Interface edits in a minibinder against a Roseburia nucleotide-binding protein

The target is a CobQ/CobB/MinD/ParA nucleotide binding domain-containing protein from Roseburia, possibly one domain of it: MGSFAGREPAKRTVGVLGSERGVGVTQFCVALANFISLESGSNVQLLDVSGTGQLARVPVTADKRLFGVTYFADVDKKQIPALMSRDYDYMILDLGSDRSCNYAEFLRCTKKIVVGSFCLWKRQAYDDLMQFVKNEAGYTDWEFCALFGKKEDKKEFKKRYGVPLRAIPFLQDPYELGREDFLFLKEFTRGI

The starting design is a 63-residue minibinder: MSKEEAKRLMILFMSEAIKRYEKHVSEISSSGSLSDKQKEELIALAERRLDKLLNVIYEKYTN

Here is the predicted structure of the unmutated complex.
């Protein structure tokens, strides 16, 4: 219980990397940012490093804020060190799905989250990512998340890779979290 | 935790949630970058977000 009674002043950088395009990385980042801001009142910055331009349409105030989240659309990775020196409680980095571009930035984050999908045609991309990262020191401390992860998928993933898989909800509206989304994020953020 | 301490914490966190809501509404209302329709919709959303948070706080400290 850290959000309301025991807020820590230490900065957190949270990197989110996708197994492929279209697996919900940006939606997850927005939902996570909005949950943290809403539930704890923390100062949250969300950086779009993905190159997809998805955050450019967020209806922000002149200071690029909405509901306590500051949105940095279209961030070049060379800007990240300067942004990390600014005042914030959480920095969430949407690193997209091209691990050839943003992998070093992902590894530098204090928390590392992988998002993918266990739909039939998307499962292979997650397995390819796991083959890429399985030799990384400390990968067992990462959070591995997937849309459509059934109970058997979780068992097979744990058996194959030695780490748990978290099934994530649809996050249909990341700015107005439904009950299932809120409960998931409340439990999820206890580990961050 | 005692009933008295739980009530005190509930009131504190609800008060903090309401203060943040008021700040967010003020930021939206005073924005030169948002249309009147966007302001109306975002303020309504801010209110629904506050209501949900207040219910979560209430349930935590009374159940």
């Amino acid at each position: 219980m850290g959000s309301f009674a025991g807020r820590e002043p230490a900065k957190r950088t949270v990197g989110v990397l996708g197994s492929e395009r279209g697996v919900g990385v940006t939606q997850f980042c927005v939902a996570l940012a909005n949950f943290i801001s809403l539930e704890s009142g923390s100062n949250v910055q969300l950086l779009d490093v993905s190159g997809t331009g998805q955050l450019a349409r967020v209806p922000v105030t002149a200071d690029k804020r909405l509901f306590g989240v500051t949105y940095f659309a279209d961030v070049d990775k060379k800007q990240i060190p300067a942004l990390m020196s600014r005042d914030y409680d959480y920095m969430i980095l949407d690193l997209g799905s091209d691990r050839s571009c943003n992998y070093a930035e992902f590894l530098r984050c204090t928390k590392k989250i992988v998002v993918g999908s266990f739909c039939l045609w998307k499962r292979q991309a997650y397995d390819d990512l796991m083959q890429f990262v399985k030799n990384e020191a400390g990968y067992t401390d990462w959070e591995f998340c997937a849309l459509f992860g059934k109970k058997e998928d979780k068992k097979e993933f744990k058996k194959r890779y030695g780490v748990p898989l978290r099934a994530i909800p649809f996050l249909q509206d990341p700015y107005e979290l439904g009950r299932e989304d809120f409960l998931f994020l409340k439990e999820f953020t206890r580990g961050i | 935790m005692s009933k008295e301490e739980a009530k005190r914490l509930m009131i504190l966190f609800m008060s903090e949630a309401i203060k943040r809501y008021e700040k967010h509404v003020s930021e939206i209302s005073s924005s030169g970058s948002l249309s009147d329709k966007q302001k109306e919709e975002l303020i309504a959303l801010a209110e629904r977000r506050l209501d949900k948070l207040l219910n979560v706080i209430y349930e935590k400290y009374t159940n």

The target site includes helical residues N34, L38 and E39, a stretch from P59 to G68, and a segment from Y175 to K186. The binder meets it with two helices and their connecting loop. All structures and outcomes here are computed, and no affinity has been measured. Each candidate is compared with the parent sequence, the best design up to that point, and edits always refer to binder residues.

L45V, in the second helix, is predicted to destabilize the complex. Valine still touches target F67 and E176, as leucine does, but binder R49 loses its hydrogen bond to target N34 and gains contact with target L38. The shorter side chain may fill this space less well.

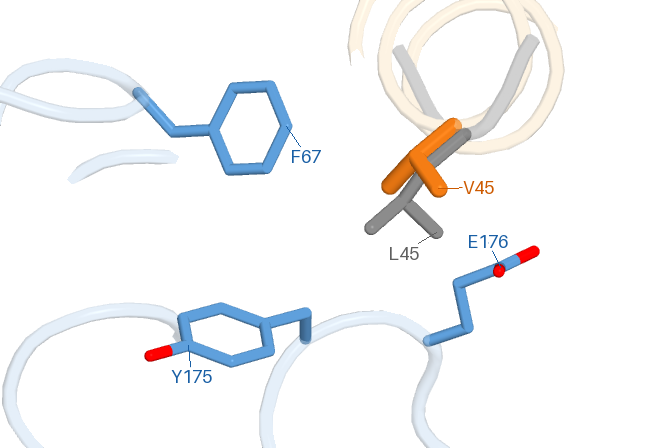
L45V beside target F67, Y175 and E176, with the old side chain gray, the new one orange and target residues blue. Here and below, any dashes link polar atoms that lie close in one sampled model; the text goes by what most predictions agree on, which may be fewer bonds.

L45F comes out far behind in the prediction. No reliable binding arrangement emerges, so its contacts cannot be read. Phenylalanine keeps the hydrophobic character, but its rigid ring may not fit where leucine lies against target F67 and E176.

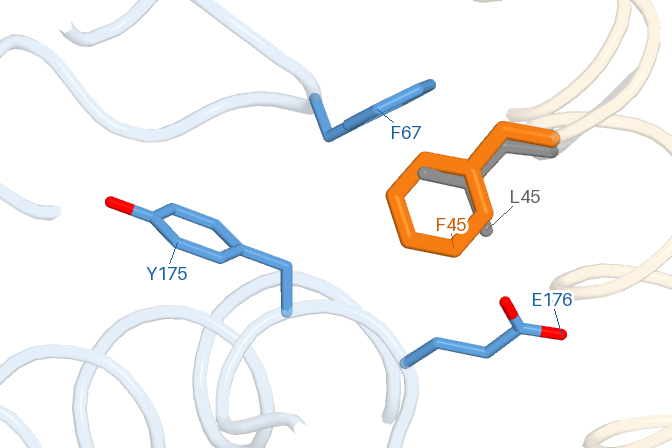
L45F with target F67, Y175 and E176.

The loop edit L34K is predicted to destabilize the complex greatly. Leucine rests on target P59, whereas the lysine variant cannot be placed with confidence. A charged side chain is probably a poor partner for the nonpolar proline ring.

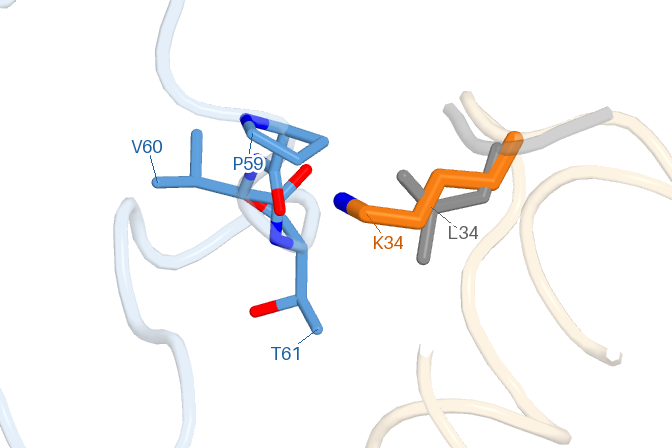
L34K, overlaid on the parent's pose, near target P59, V60 and T61.

With L45Y, the candidate falls far behind in the prediction. Tyrosine keeps the contacts with target F67 and E176, reaches Y175 and D173, and hydrogen-bonds to D173. These additions do not explain the result, though accommodating the ring may cost more than they return.

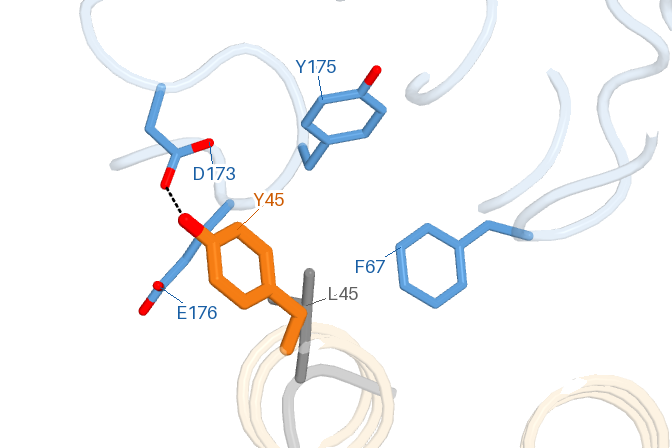
L45Y among target F67, D173, Y175 and E176.

L45E is predicted to destabilize the complex severely. The model finds no dependable pose. Glutamate would replace leucine's nonpolar contact with target F67 and bring a negative charge close to target E176, both plausibly unfavorable.

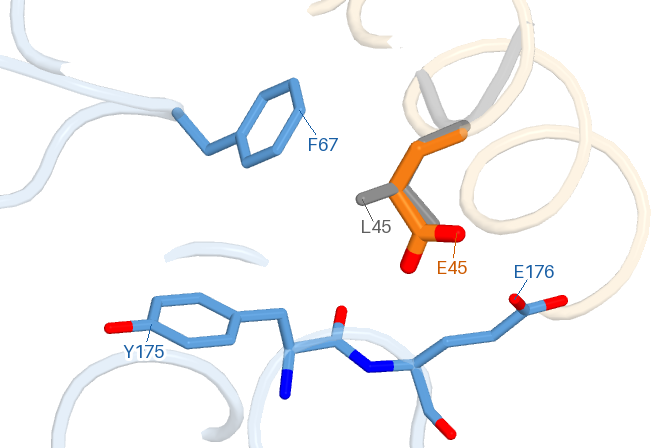
L45E, superposed on the parent's pose, with target F67, Y175 and E176.

F13E+S33D comes out behind in the prediction. Position 13, in the first helix, has no consistent target contact before or after. In the loop, serine's hydrogen bond to the backbone of target V60 gives way to one from aspartate to the backbone of A62. Either edit could be responsible.

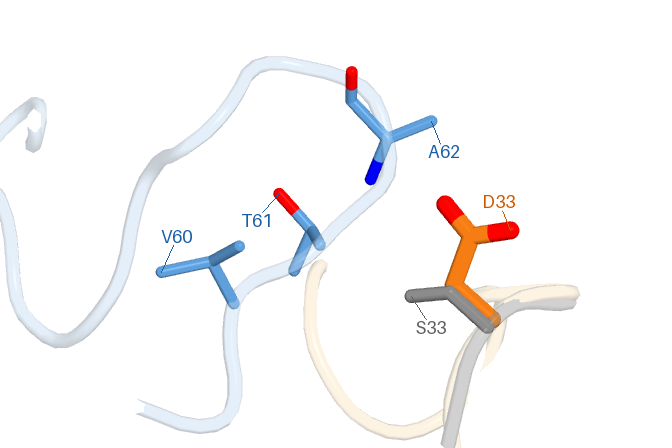
S33D beside target V60, T61 and A62.

For R48L, in the second helix, the predicted destabilization is large. Arginine lies against target E176 and forms a salt bridge with it, while leucine only grazes it. Binder H24 also loses its hydrogen bond to the backbone of target G68, although R49 gains contact with target L38. Losing the charge pair is a likely contributor.

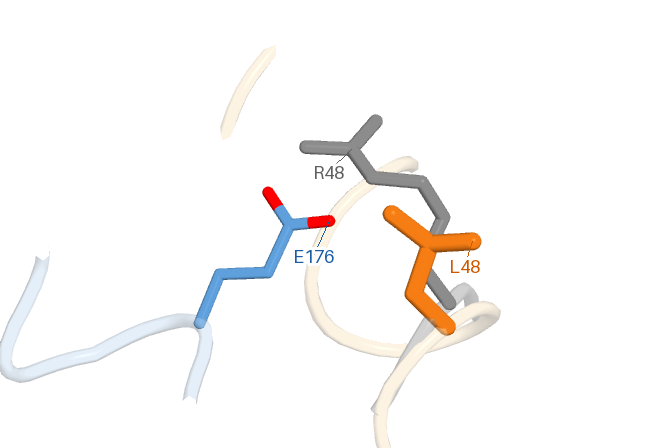
R48L and target E176.

L45N+I57F lands far behind in the prediction. Its placement on the target is uncertain. Asparagine puts a polar group where leucine meets target F67, while I57, also in the second helix, has no stable contact to lose. The result matches the other edits at 45, but I57F may contribute.

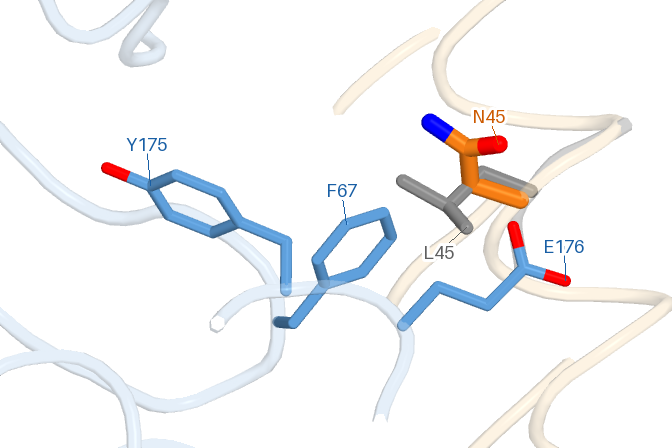
L45N, laid over the parent's pose, near target F67, Y175 and E176.

F13Y+R48K is predicted to destabilize the complex. Tyrosine newly reaches target S3 and F4, and binder L34 and K52 pick up target V60 and F182, respectively. Lysine at 48 preserves the salt bridge to target E176 but not arginine's packing against it. Charge alone may be insufficient there, though the edits are not separated.

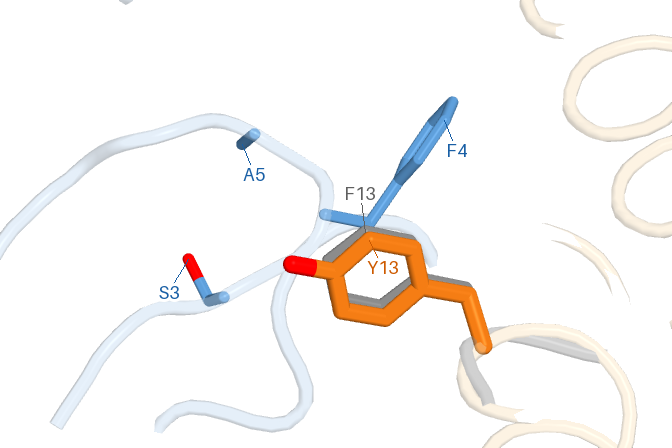
F13Y next to target S3, F4 and A5.

S31N leaves the candidate far behind in the prediction. Asparagine touches target T61 as serine does, but binder S33 loses its hydrogen bond to the target V60 backbone and binder L34 leaves target P59. The larger side chain appears to displace the loop.

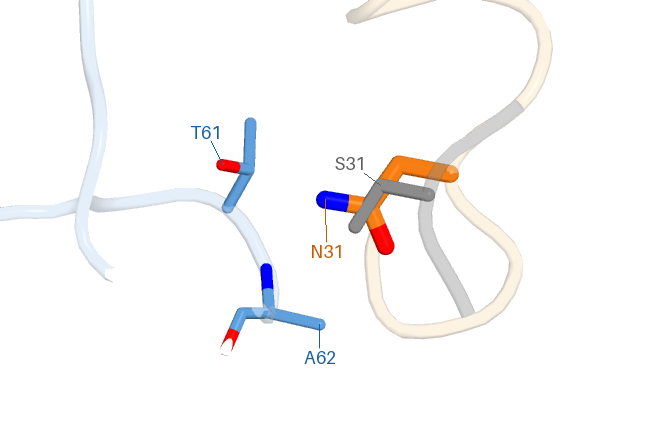
S31N with target T61 and A62.

H24N+V56F is predicted to stabilize the complex. In the first helix, asparagine keeps histidine's contact with target F67 but drops the hydrogen bond to the G68 backbone. In the second, valine touches only target F182, whereas phenylalanine also reaches R179 and L183. Binder R20 gains a hydrogen bond to the target E39 backbone and binder L53 meets target F182, while binder K52 loses its bond to the target L177 backbone. Broader nonpolar coverage is a plausible cause, although neither edit is tested alone. This candidate becomes the parent sequence.

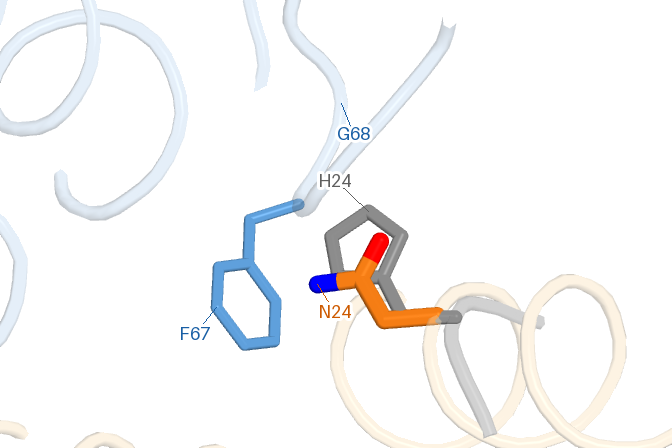
H24N beside target F67 and G68.

Q38M, early in the second helix, leaves predicted stability about the same. Methionine settles against target P59, which glutamine only brushes, but binder L42 loses contact with target F67. The two changes may offset each other, and the edit is not kept.

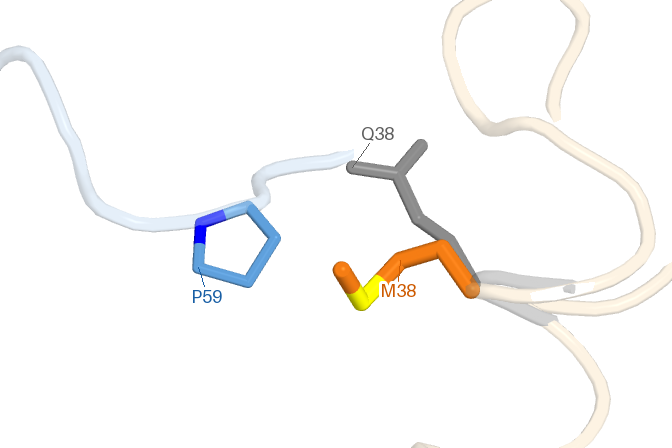
Q38M and target P59.

L34M+L45W comes out far behind in the prediction. Position 34 shifts from target P59 and V60 to V60 and T61. Tryptophan keeps target F67 and E176, adds Y175 and hydrogen-bonds to E176, while binder L42 leaves target F67. The result agrees with the other aromatic edits at 45, but L34M may share the cost.

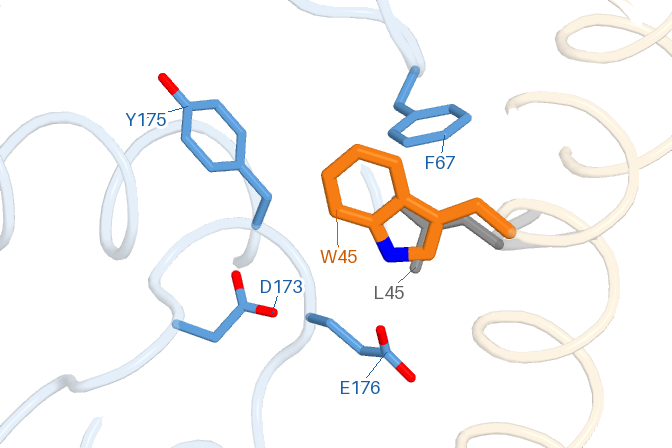
L45W among target F67, D173, Y175 and E176.

L53F, in the second helix, comes out ahead in the prediction. Phenylalanine retains leucine's contacts with target L38 and F182 and extends to E39, and binder N24 gains a hydrogen bond to the target G68 backbone. The ring probably fills the space between these target helices more completely. The edit joins H24N+V56F in the parent sequence.

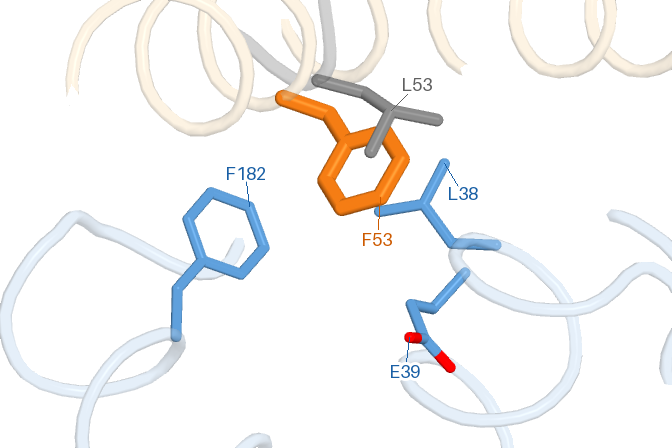
L53F with target L38, E39 and F182.

S33A+K52A comes out level in the prediction. Position 33 gives up hydrogen bonds to the backbone of target V60 and A62 but lies against T61 and A62, and binder S31 now bonds to that A62 backbone. Position 52 trades packing and a salt bridge with target E176 for contact with F182. The new contacts may compensate for the old, and the parent sequence stays.

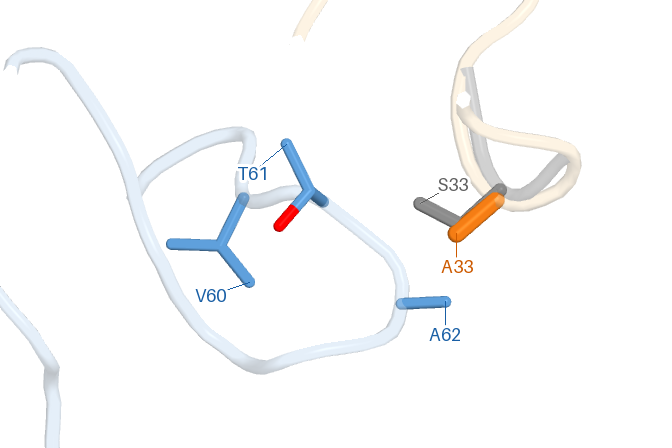
S33A near target V60, T61 and A62.

R49M+K52A likewise makes little difference to predicted stability and is not carried forward. Methionine, in the second helix, touches target N34 and F67 but lacks arginine's hydrogen bonds to N34 and the Y175 backbone, and its packing on Y175. A52 again exchanges target E176 for F182, and binder R48 no longer packs against E176. Possibly in compensation, binder L45 reaches target Y175, F56 reaches target K186, and S31 bonds to the target A62 backbone.

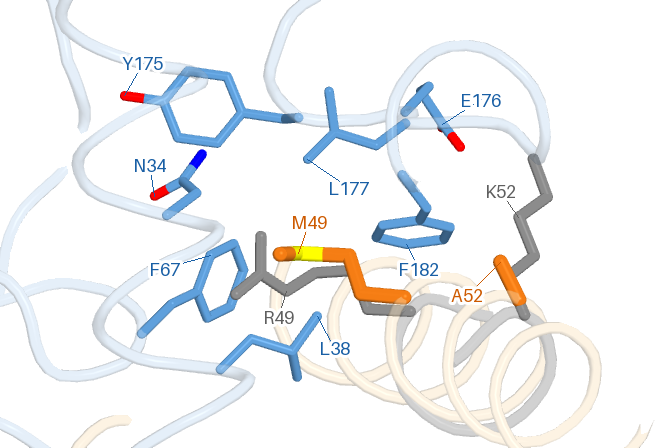
R49M+K52A amid target N34, L38, F67, Y175, E176, L177 and F182.

R48A+K52R is predicted to destabilize the complex. Alanine loses the salt bridge and nearly all contact with target E176. Arginine at 52 keeps lysine's interactions with that glutamate and adds target F182, while binder N24 loses its bond to the target G68 backbone. The pair suggests that arginine at 52 cannot stand in for arginine at 48.

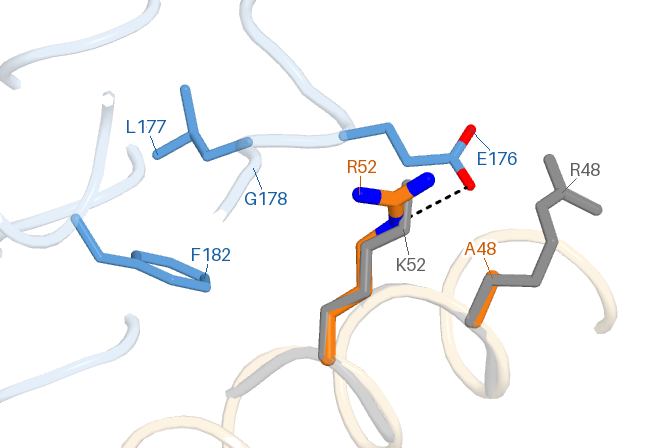
R48A+K52R with target E176, L177, G178 and F182.

The best design overall carries H24N+L53F+V56F and comes out far ahead of the start, with a confidently predicted interface: MSKEEAKRLMILFMSEAIKRYEKNVSEISSSGSLSDKQKEELIALAERRLDKFLNFIYEKYTN

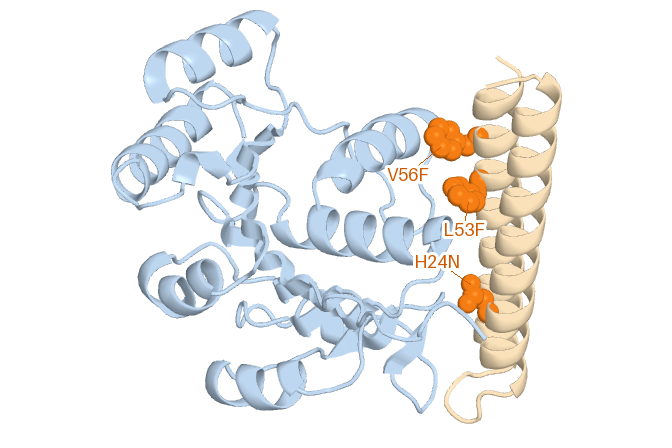
The final complex, with the target pale blue, the binder pale orange and the side chains changed from the start as orange spheres.

Against this target, the predictions favor aromatic side chains late in the binder's second helix: F53 against target L38, E39 and F182, and F56 against target F182 and L183, although F56 is tested only together with N24. Beside target F67 and E176, they favor leucine at 45 over every smaller, aromatic, polar or acidic replacement tried. They also favor arginine at 48 paired with target E176, and a loop with a small serine at 31 and leucine at 34 against target P59.

The modelled interface further rests on binder I28, L42 and A46 around target L66 and F67, on hydrogen bonds from binder R20 and N24 to the target backbone, and on salt bridges from binder E27 and E59 to target R65 and R179, respectively. Binder positions 33, 38, 49 and 52 tolerate some substitutions without a predicted gain. The changes to avoid, as far as the predictions go, are replacing L45 or R48, enlarging S31 and putting lysine at 34, even when the new side chain makes extra contacts.